Interviewer: The target is the type II secretion system protein from Loktanella sp. IMCC34160: MVVALMPALIGAARGPQERLRALERAEFARSFFDQAEVLGAFAATEGTYEDRFHYTLAASDQPSAGPSRFDSLVALTRLDMTVEDQVYGGRDSFTRVIAHER

The starting nanobody, numbered sequentially, is: QVQLVESGGGLVQPGGSLRLSCAASGFSISDNGMSWVRQAPGEGFEWVSSISYSGNTNDGDSAKGRFTTSRDDAKNTLYLQMSNLQPEDTGVYYCATILFKSISNAEVSWGQGTQVTVSS

Backbone model:
């Protein structure tokens, strides 16, 4: 009886744990992106947090929506971040577009 | 304890050169991107340059052709070699990075800055 119920209870708990792990990866990326916007400076980078999250950041120029040369006063940079959880597994990619003055 | 300490600023004449240093402690600069940022009197912050963990640099418009960013991983120190300095380069120069205090709380870490004054 108890043994048969424990697999079902474990299975039910996995859904919330998987959502928790996905939220952790998303919050990790969000907090980094928020600070990258504050700093206004972007370089391709890679890092690790506490031997748990391995992350990479790529930055690329994003074309403006308009073809006007006056749009050159504002640059768009696309940030692509990958976050991998080395402890619990899971890997997600995140994107943010940052507008900044030239 | 995370700490960034800039040094090497001073008074120079136009056309002169300076080498700035940023000594880091409490984290490894080889695991993080690093940036140089400056602030002129009465103005906002201006990005000068960045270096990735792999050593690739990106330069802002004001730095291209005149400034070189580098680092020494063994000394945990970031450098900015500045040449052909002009009065408009006057300001406080900071090194900065983004570090995590927790999984969901990244912060920009700044040094106290070093003053560069270019004046005849």
């Amino acid at each position: 009886m108890v043994v048969a119920l424990m697999p079902a209870l474990i299975g039910a708990a996995r859904g919330p744990q998987e959502r928790l792990r996905a939220l952790e990866r998303a919050e990790f990326a969000r907090s980094f992106f928020d600070q990258a916007e504050v700093l206004g400076a972007f370089a391709a980078t890679e890092g690790t947090y506490e031997d748990r999250f391995h992350y990479t950041l790529a930055a690329s120029d994003q074309p403006s929506a308009g073809p006007s040369r006056f749009d050159s006063l504002v640059a768009l940079t696309r940030l692509d971040m990958t976050v991998e959880d080395q402890v619990y597994g899971g890997r997600d990619s995140f994107t943010r577009v940052i507008a900044h003055e030239r | 304890q995370v700490q960034l300490v800039e040094s090497g600023g001073g008074l120079v004449q136009p056309g002169g050169s300076l080498r700035l240093s940023c000594a880091a402690s409490g984290f490894s600069i080889s695991d993080n991107g690093m940036s140089w940022v400056r602030q002129a009197p009465g103005e906002g912050f201006e990005w000068v340059s960045s270096i990735s963990y792999s050593g690739n640099t990106n330069d802002g418009d004001s730095a291209k052709g005149r400034f070189t960013t580098s680092r020494d991983d063994a000394k945990n120190t970031l450098y900015l070699q500045m040449s052909n300095l002009q009065p408009e380069d006057t300001g406080v120069y900071y090194c900065a990075t983004i570090l995590f205090k927790s999984i969901s709380n990244a912060e920009v870490s700044w040094g106290q800055g070093t003053q560069v004054t270019v004046s005849s």

Designer: Every structure and binding effect here is inferred by computation, not observed.

Interviewer: Does G33R+S52G in the binder help or hurt?

Designer: It hurts badly, with no reliable binding pose predicted. G33 in CDR1 and S52 in CDR2 both graze target T45. Arginine may be too bulky there, though the lost serine could also matter.

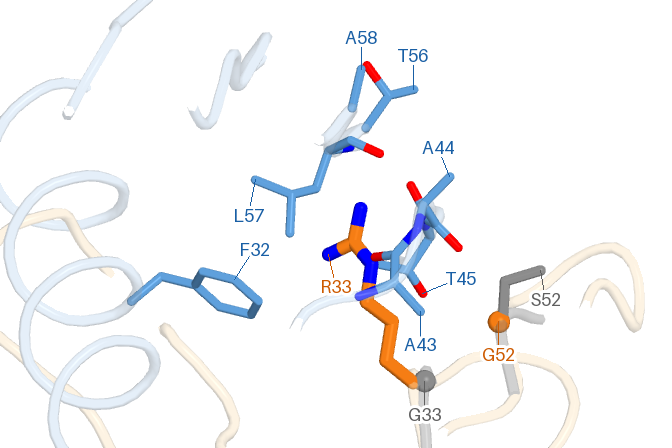
G33R+S52G overlaid near target A43, A44 and T45, with old side chains gray, new ones orange and target residues blue. The close-ups each come from a single predicted structure, whose polar contacts are dashed; the discussion ignores those that don't recur across predictions.

Interviewer: What is your verdict on I98M+I103V?

Designer: A major predicted hindrance, leaving no credible pose. In CDR3, I98 rests against target F32, Q35, A36 and L39, and I103 against target E24, Y49 and F53. Both replacements remain hydrophobic, so shape and reach probably matter too.

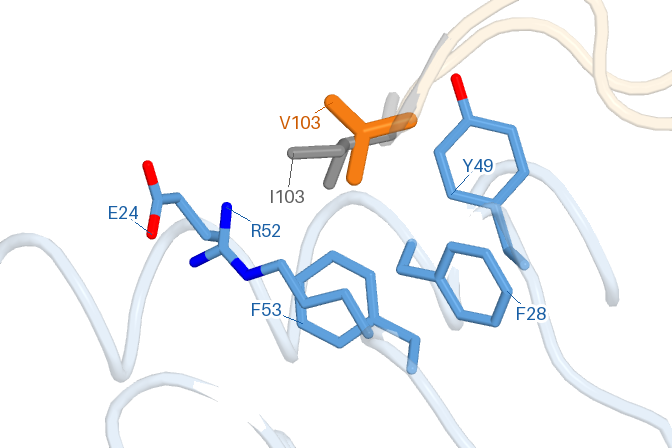
I103V beside target E24, F28, Y49 and F53.

Interviewer: Would Y53A+V108I weaken the binder's grip?

Designer: No, it is predicted to improve it, and this mutant becomes the parent. Alanine at CDR2 position 53 gives up most of tyrosine's contact with target E46. In CDR3, I108 keeps valine's packing against target Q35, V38 and L39 but loses a backbone hydrogen bond to Q35. These contacts don't explain the gain.

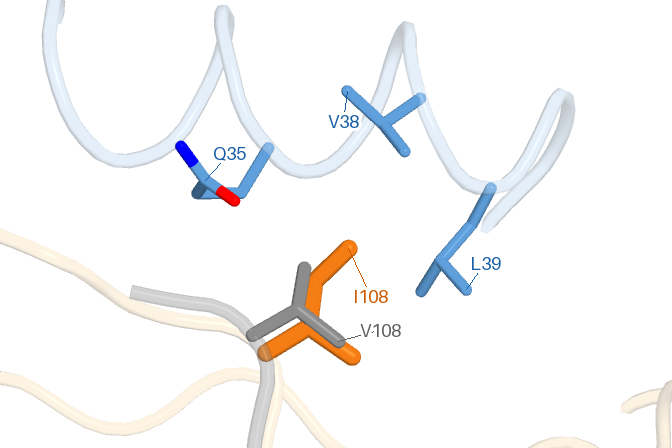
V108I beside target Q35, V38 and L39.

Interviewer: Does A106G+I108V help or hurt?

Designer: It hurts, in the prediction. CDR3 residue 106 loses its packing against target S31 but keeps its backbone hydrogen bond there and adds one to target Q35, as does V108. Meanwhile, binder F100 loses target Y55, and binder I103 trades a backbone bond with target F28 for packing. New hydrogen bonds evidently don't guarantee a gain.

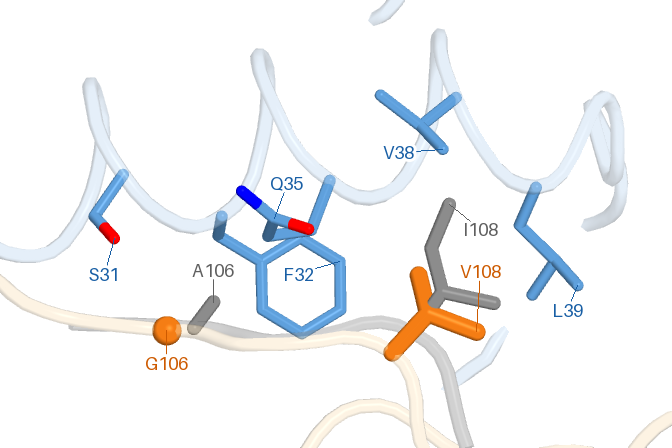
A106G+I108V beside target S31, Q35, V38 and L39.

Interviewer: And your verdict on G33D+A106P?

Designer: A severe hindrance, with no dependable pose computed. Aspartate brings negative charge near target T45, whose neighbor E46 is also acidic. Proline restricts the backbone at 106, where alanine hydrogen-bonds to target S31. Either could be responsible.

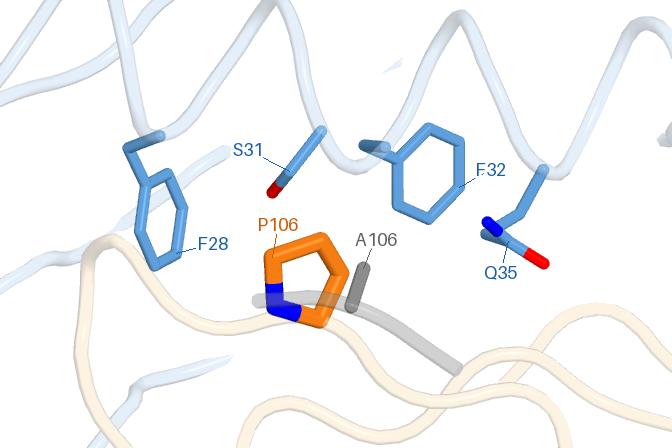
A106P overlaid near target S31, F32 and Q35.

Interviewer: Would F100W+E107W weaken binding?

Designer: Yes, it is expected to. In CDR3, W100 keeps phenylalanine's contacts with target F28, F32, Y49 and Y55 and adds a hydrogen bond to target S31, but binder A106 loses its own bond to that serine. W107, like the glutamate, only brushes target Q35. The larger rings may disturb the loop's fit.

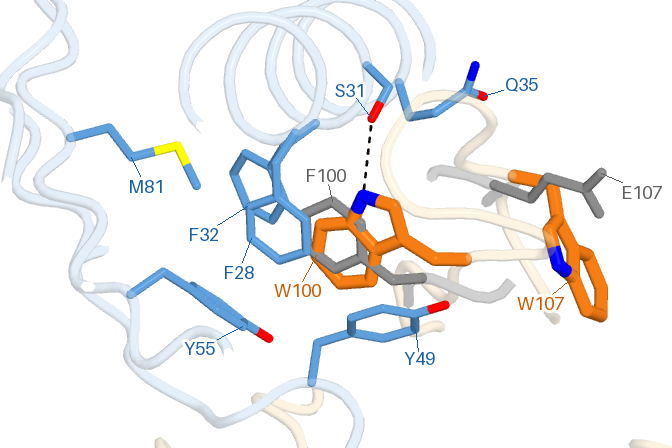
F100W+E107W beside target F28, S31, F32, Q35, Y49 and Y55.

Interviewer: Does S35R+S102Y help or hurt?

Designer: It hurts greatly, and no convincing pose is predicted. S35 in CDR1 skims target L39 and A41, while S102 in CDR3 skims target Y49. Light contact needn't mean spare room, and that nonpolar patch probably suits arginine poorly.

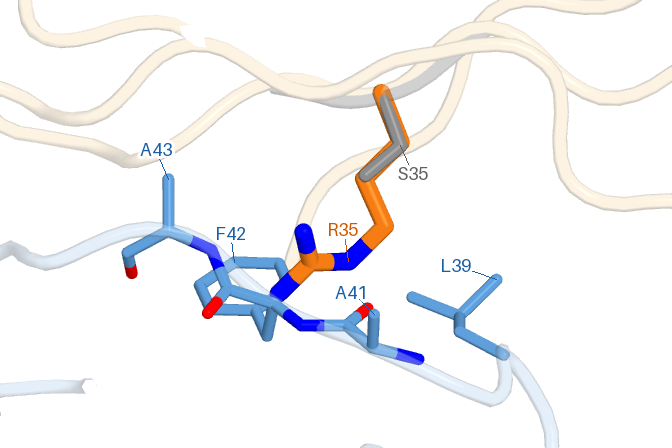
S35R overlaid near target L39, A41 and F42.

Interviewer: How do you judge G33N+F100M?

Designer: A large predicted hindrance. N33 now leans on target T45, but M100 retains only target F28 and Y49, losing F32 and Y55. A new salt bridge from binder D61 to target R102 doesn't rescue it. That aromatic cluster seems to prefer a ring to a flexible chain.

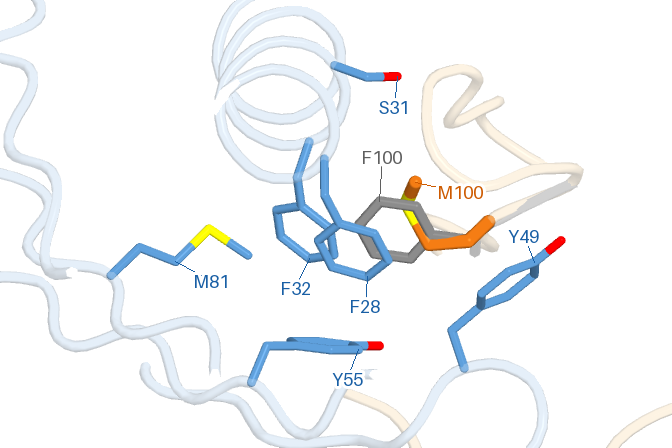
F100M beside target F28, F32, Y49 and Y55.

Interviewer: Would I51W+K101Y loosen the grip?

Designer: Yes, sharply, with no trustworthy pose predicted. I51 in CDR2 has no lasting target contact, and K101 in CDR3 hardly reaches target Y49, so contacts explain little. Tryptophan might disrupt the nanobody's own packing.

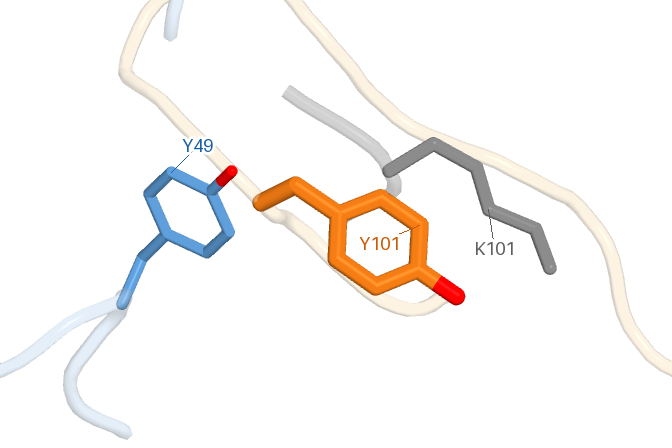
K101Y overlaid near target Y49.

Interviewer: Does A106N+E107S help or hurt?

Designer: It hurts considerably, and the modelled pose becomes unreliable. A106 sits against target S31, while E107 has little contact with target Q35. Asparagine may be too large so close to the helix, although removing glutamate's charge could contribute.

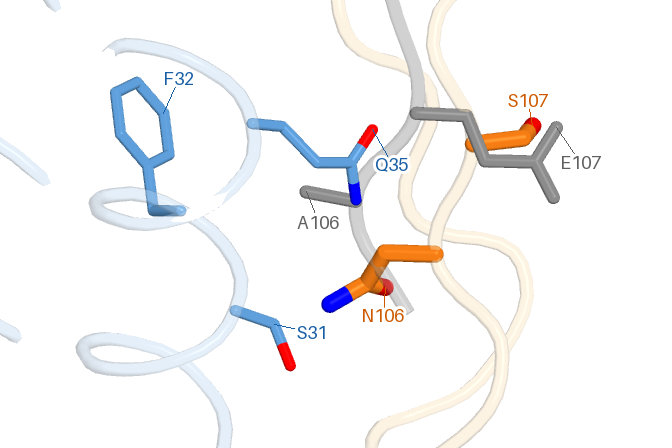
A106N+E107S beside target S31, F32 and Q35.

Interviewer: What is your verdict on S35W+S50V?

Designer: A predicted hindrance. Binder S35 lightly contacts target L39 and A41, and S50 in CDR2 lightly contacts target A41 and A43. The mutant docks differently, with W35 against target A99 and V50 against target V38. The added bulk may not fit the original arrangement.

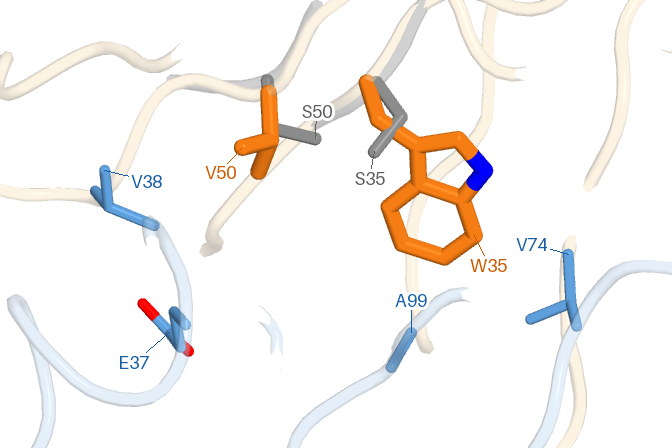
S35W+S50V near target V38 and A99, with the old binder laid onto the new pose.

Interviewer: Would G33P+A106G weaken binding?

Designer: No, it should strengthen it by the prediction, and this is the new parent. Where glycine grazes target T45, P33 nestles against T45, E46, G47 and Y55. Binder S52 and N58 gain hydrogen bonds to target E46 and the backbone of target A44, respectively. G106 again bonds to target S31 and Q35, and binder F100 again loses target Y55. Since A106G also appears in a losing pair, proline's compact ring is the likelier contributor, though it isn't tested alone.

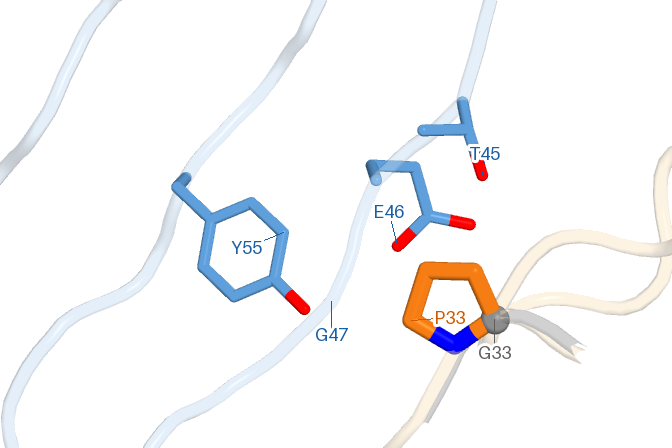
G33P beside target T45, E46, G47 and Y55, with the old binder overlaid.

Interviewer: Does D31P+I108V help or hurt?

Designer: It helps, as modelled, and both mutations carry forward. P31 in CDR1 keeps aspartate's backbone hydrogen bond with target T48 and adds packing against it. V108 regains its backbone bond to target Q35 while holding V38 and L39. Valine at 108 now figures in both a loss and a gain, so its effect is unclear.

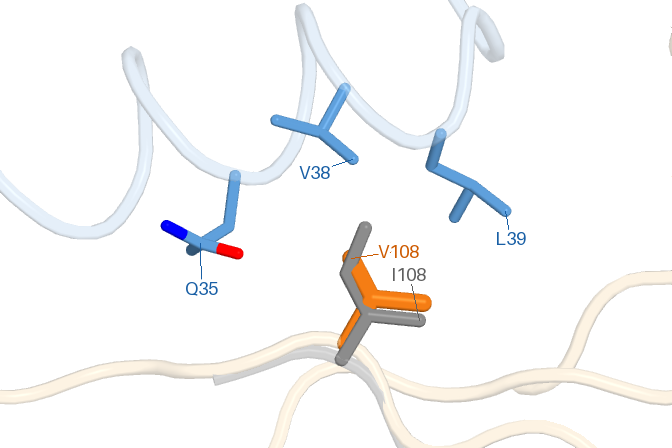
I108V beside target Q35, V38 and L39.

Interviewer: How do you judge A53K+N58T?

Designer: A serious hindrance, with no firm pose predicted. In this parent, A53 rests on target E46 and bonds with it backbone to backbone. N58, also in CDR2, contacts target A43 and hydrogen-bonds to the backbone of A44. Lysine might seem to suit E46, but it could disturb the backbone pairing, and threonine may fall short of A44.

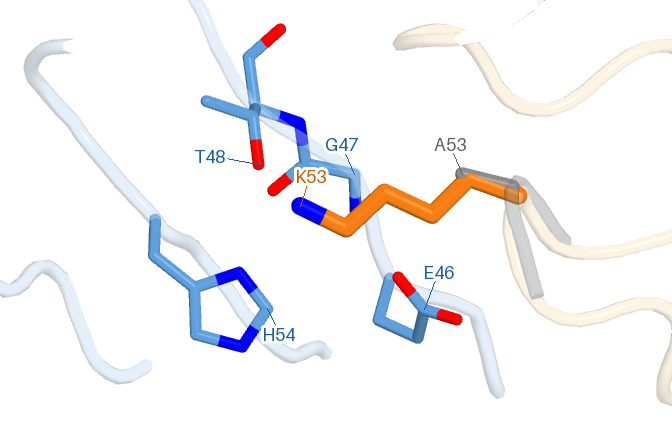
A53K overlaid near target E46, G47 and T48.

Interviewer: Would A96L+I98K hurt the grip?

Designer: Yes, heavily, and the prediction finds no secure pose. Lysine puts a charge into I98's largely nonpolar site among target F32, A36 and L39, which is probably costly. Leucine also adds bulk at the base of CDR3, where A96 just reaches target L39.

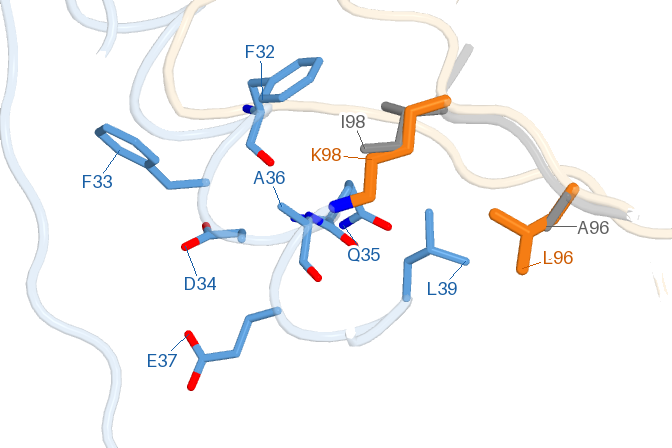
A96L+I98K overlaid near target F32, Q35, A36 and L39.

Interviewer: Does I103G+V108Y help or hurt?

Designer: It hurts badly, leaving no credible predicted pose. Glycine removes the side chain lying against target E24, F28, Y49 and F53. Tyrosine may overfill the site by target Q35, V38 and L39, which accommodates valine or isoleucine.

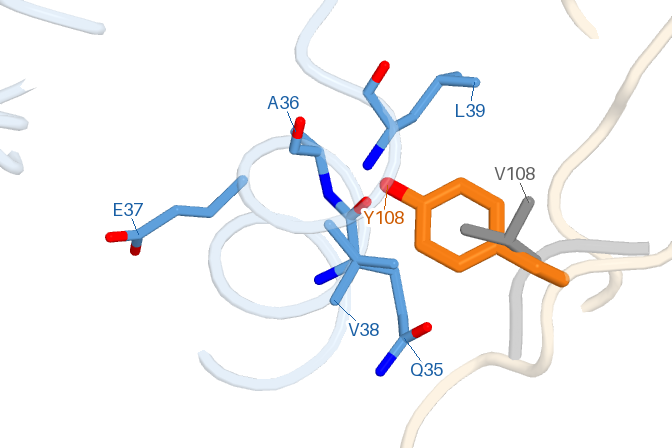
V108Y overlaid near target Q35, V38 and L39.

Interviewer: And your verdict on P33I+S35I?

Designer: A major predicted hindrance, without a dependable pose. Isoleucine may not reproduce proline's fit against target T45, E46 and Y55. At binder position 35, beside target L39 and A41, every larger residue tried belongs to a losing mutant, suggesting limited space.

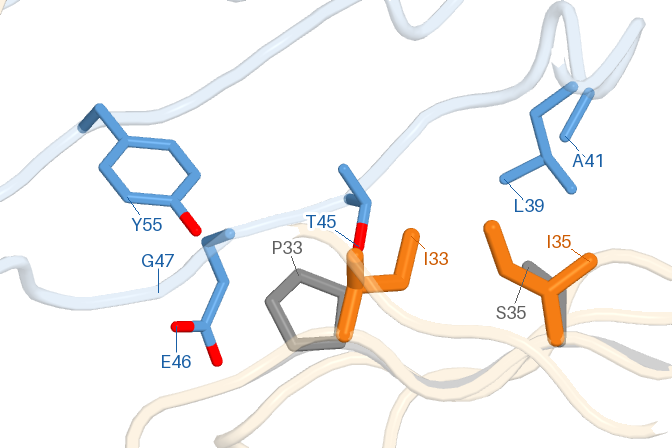
P33I+S35I overlaid near target L39, A41, T45, E46 and Y55.

Interviewer: Which design comes out best?

Designer: The one carrying D31P+G33P+Y53A+A106G, with valine restored at 108. It is predicted to bind far better than the start, with a confidently modelled interface: QVQLVESGGGLVQPGGSLRLSCAASGFSISPNPMSWVRQAPGEGFEWVSSISASGNTNDGDSAKGRFTTSRDDAKNTLYLQMSNLQPEDTGVYYCATILFKSISNGEVSWGQGTQVTVSS

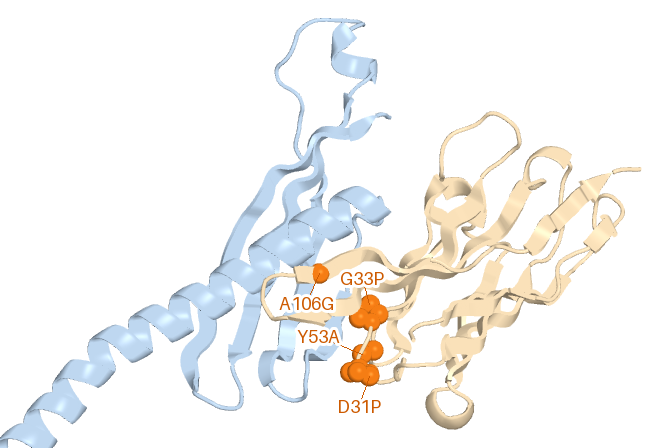
The final complex, with the target pale blue, the binder pale orange and side chains differing from the start as orange spheres.

Interviewer: What does this target want from a binder?

Designer: The predictions favor hydrophobic CDR3 side chains of closely matched size: I98 against target F32, A36 and L39, F100 against target F28, F32 and Y49, I103 against target F28, Y49 and F53, and valine or isoleucine at 108 against target V38 and L39. A small residue at 106 suits backbone bonding to the target's helix. Framework W47 covers target A41 and A43, and framework W110 covers target L39.

Along target A43 to T48, they favor compact residues and hydrogen bonding: prolines at binder 31 and 33, S52, A53 and S54 engaging target E46, and N58 reaching target A44.

They disfavor charge at binder 33 or 98, bulk at 35 or 106, and shrinking 103. Every mutation comes paired with another, so these individual preferences remain inferences.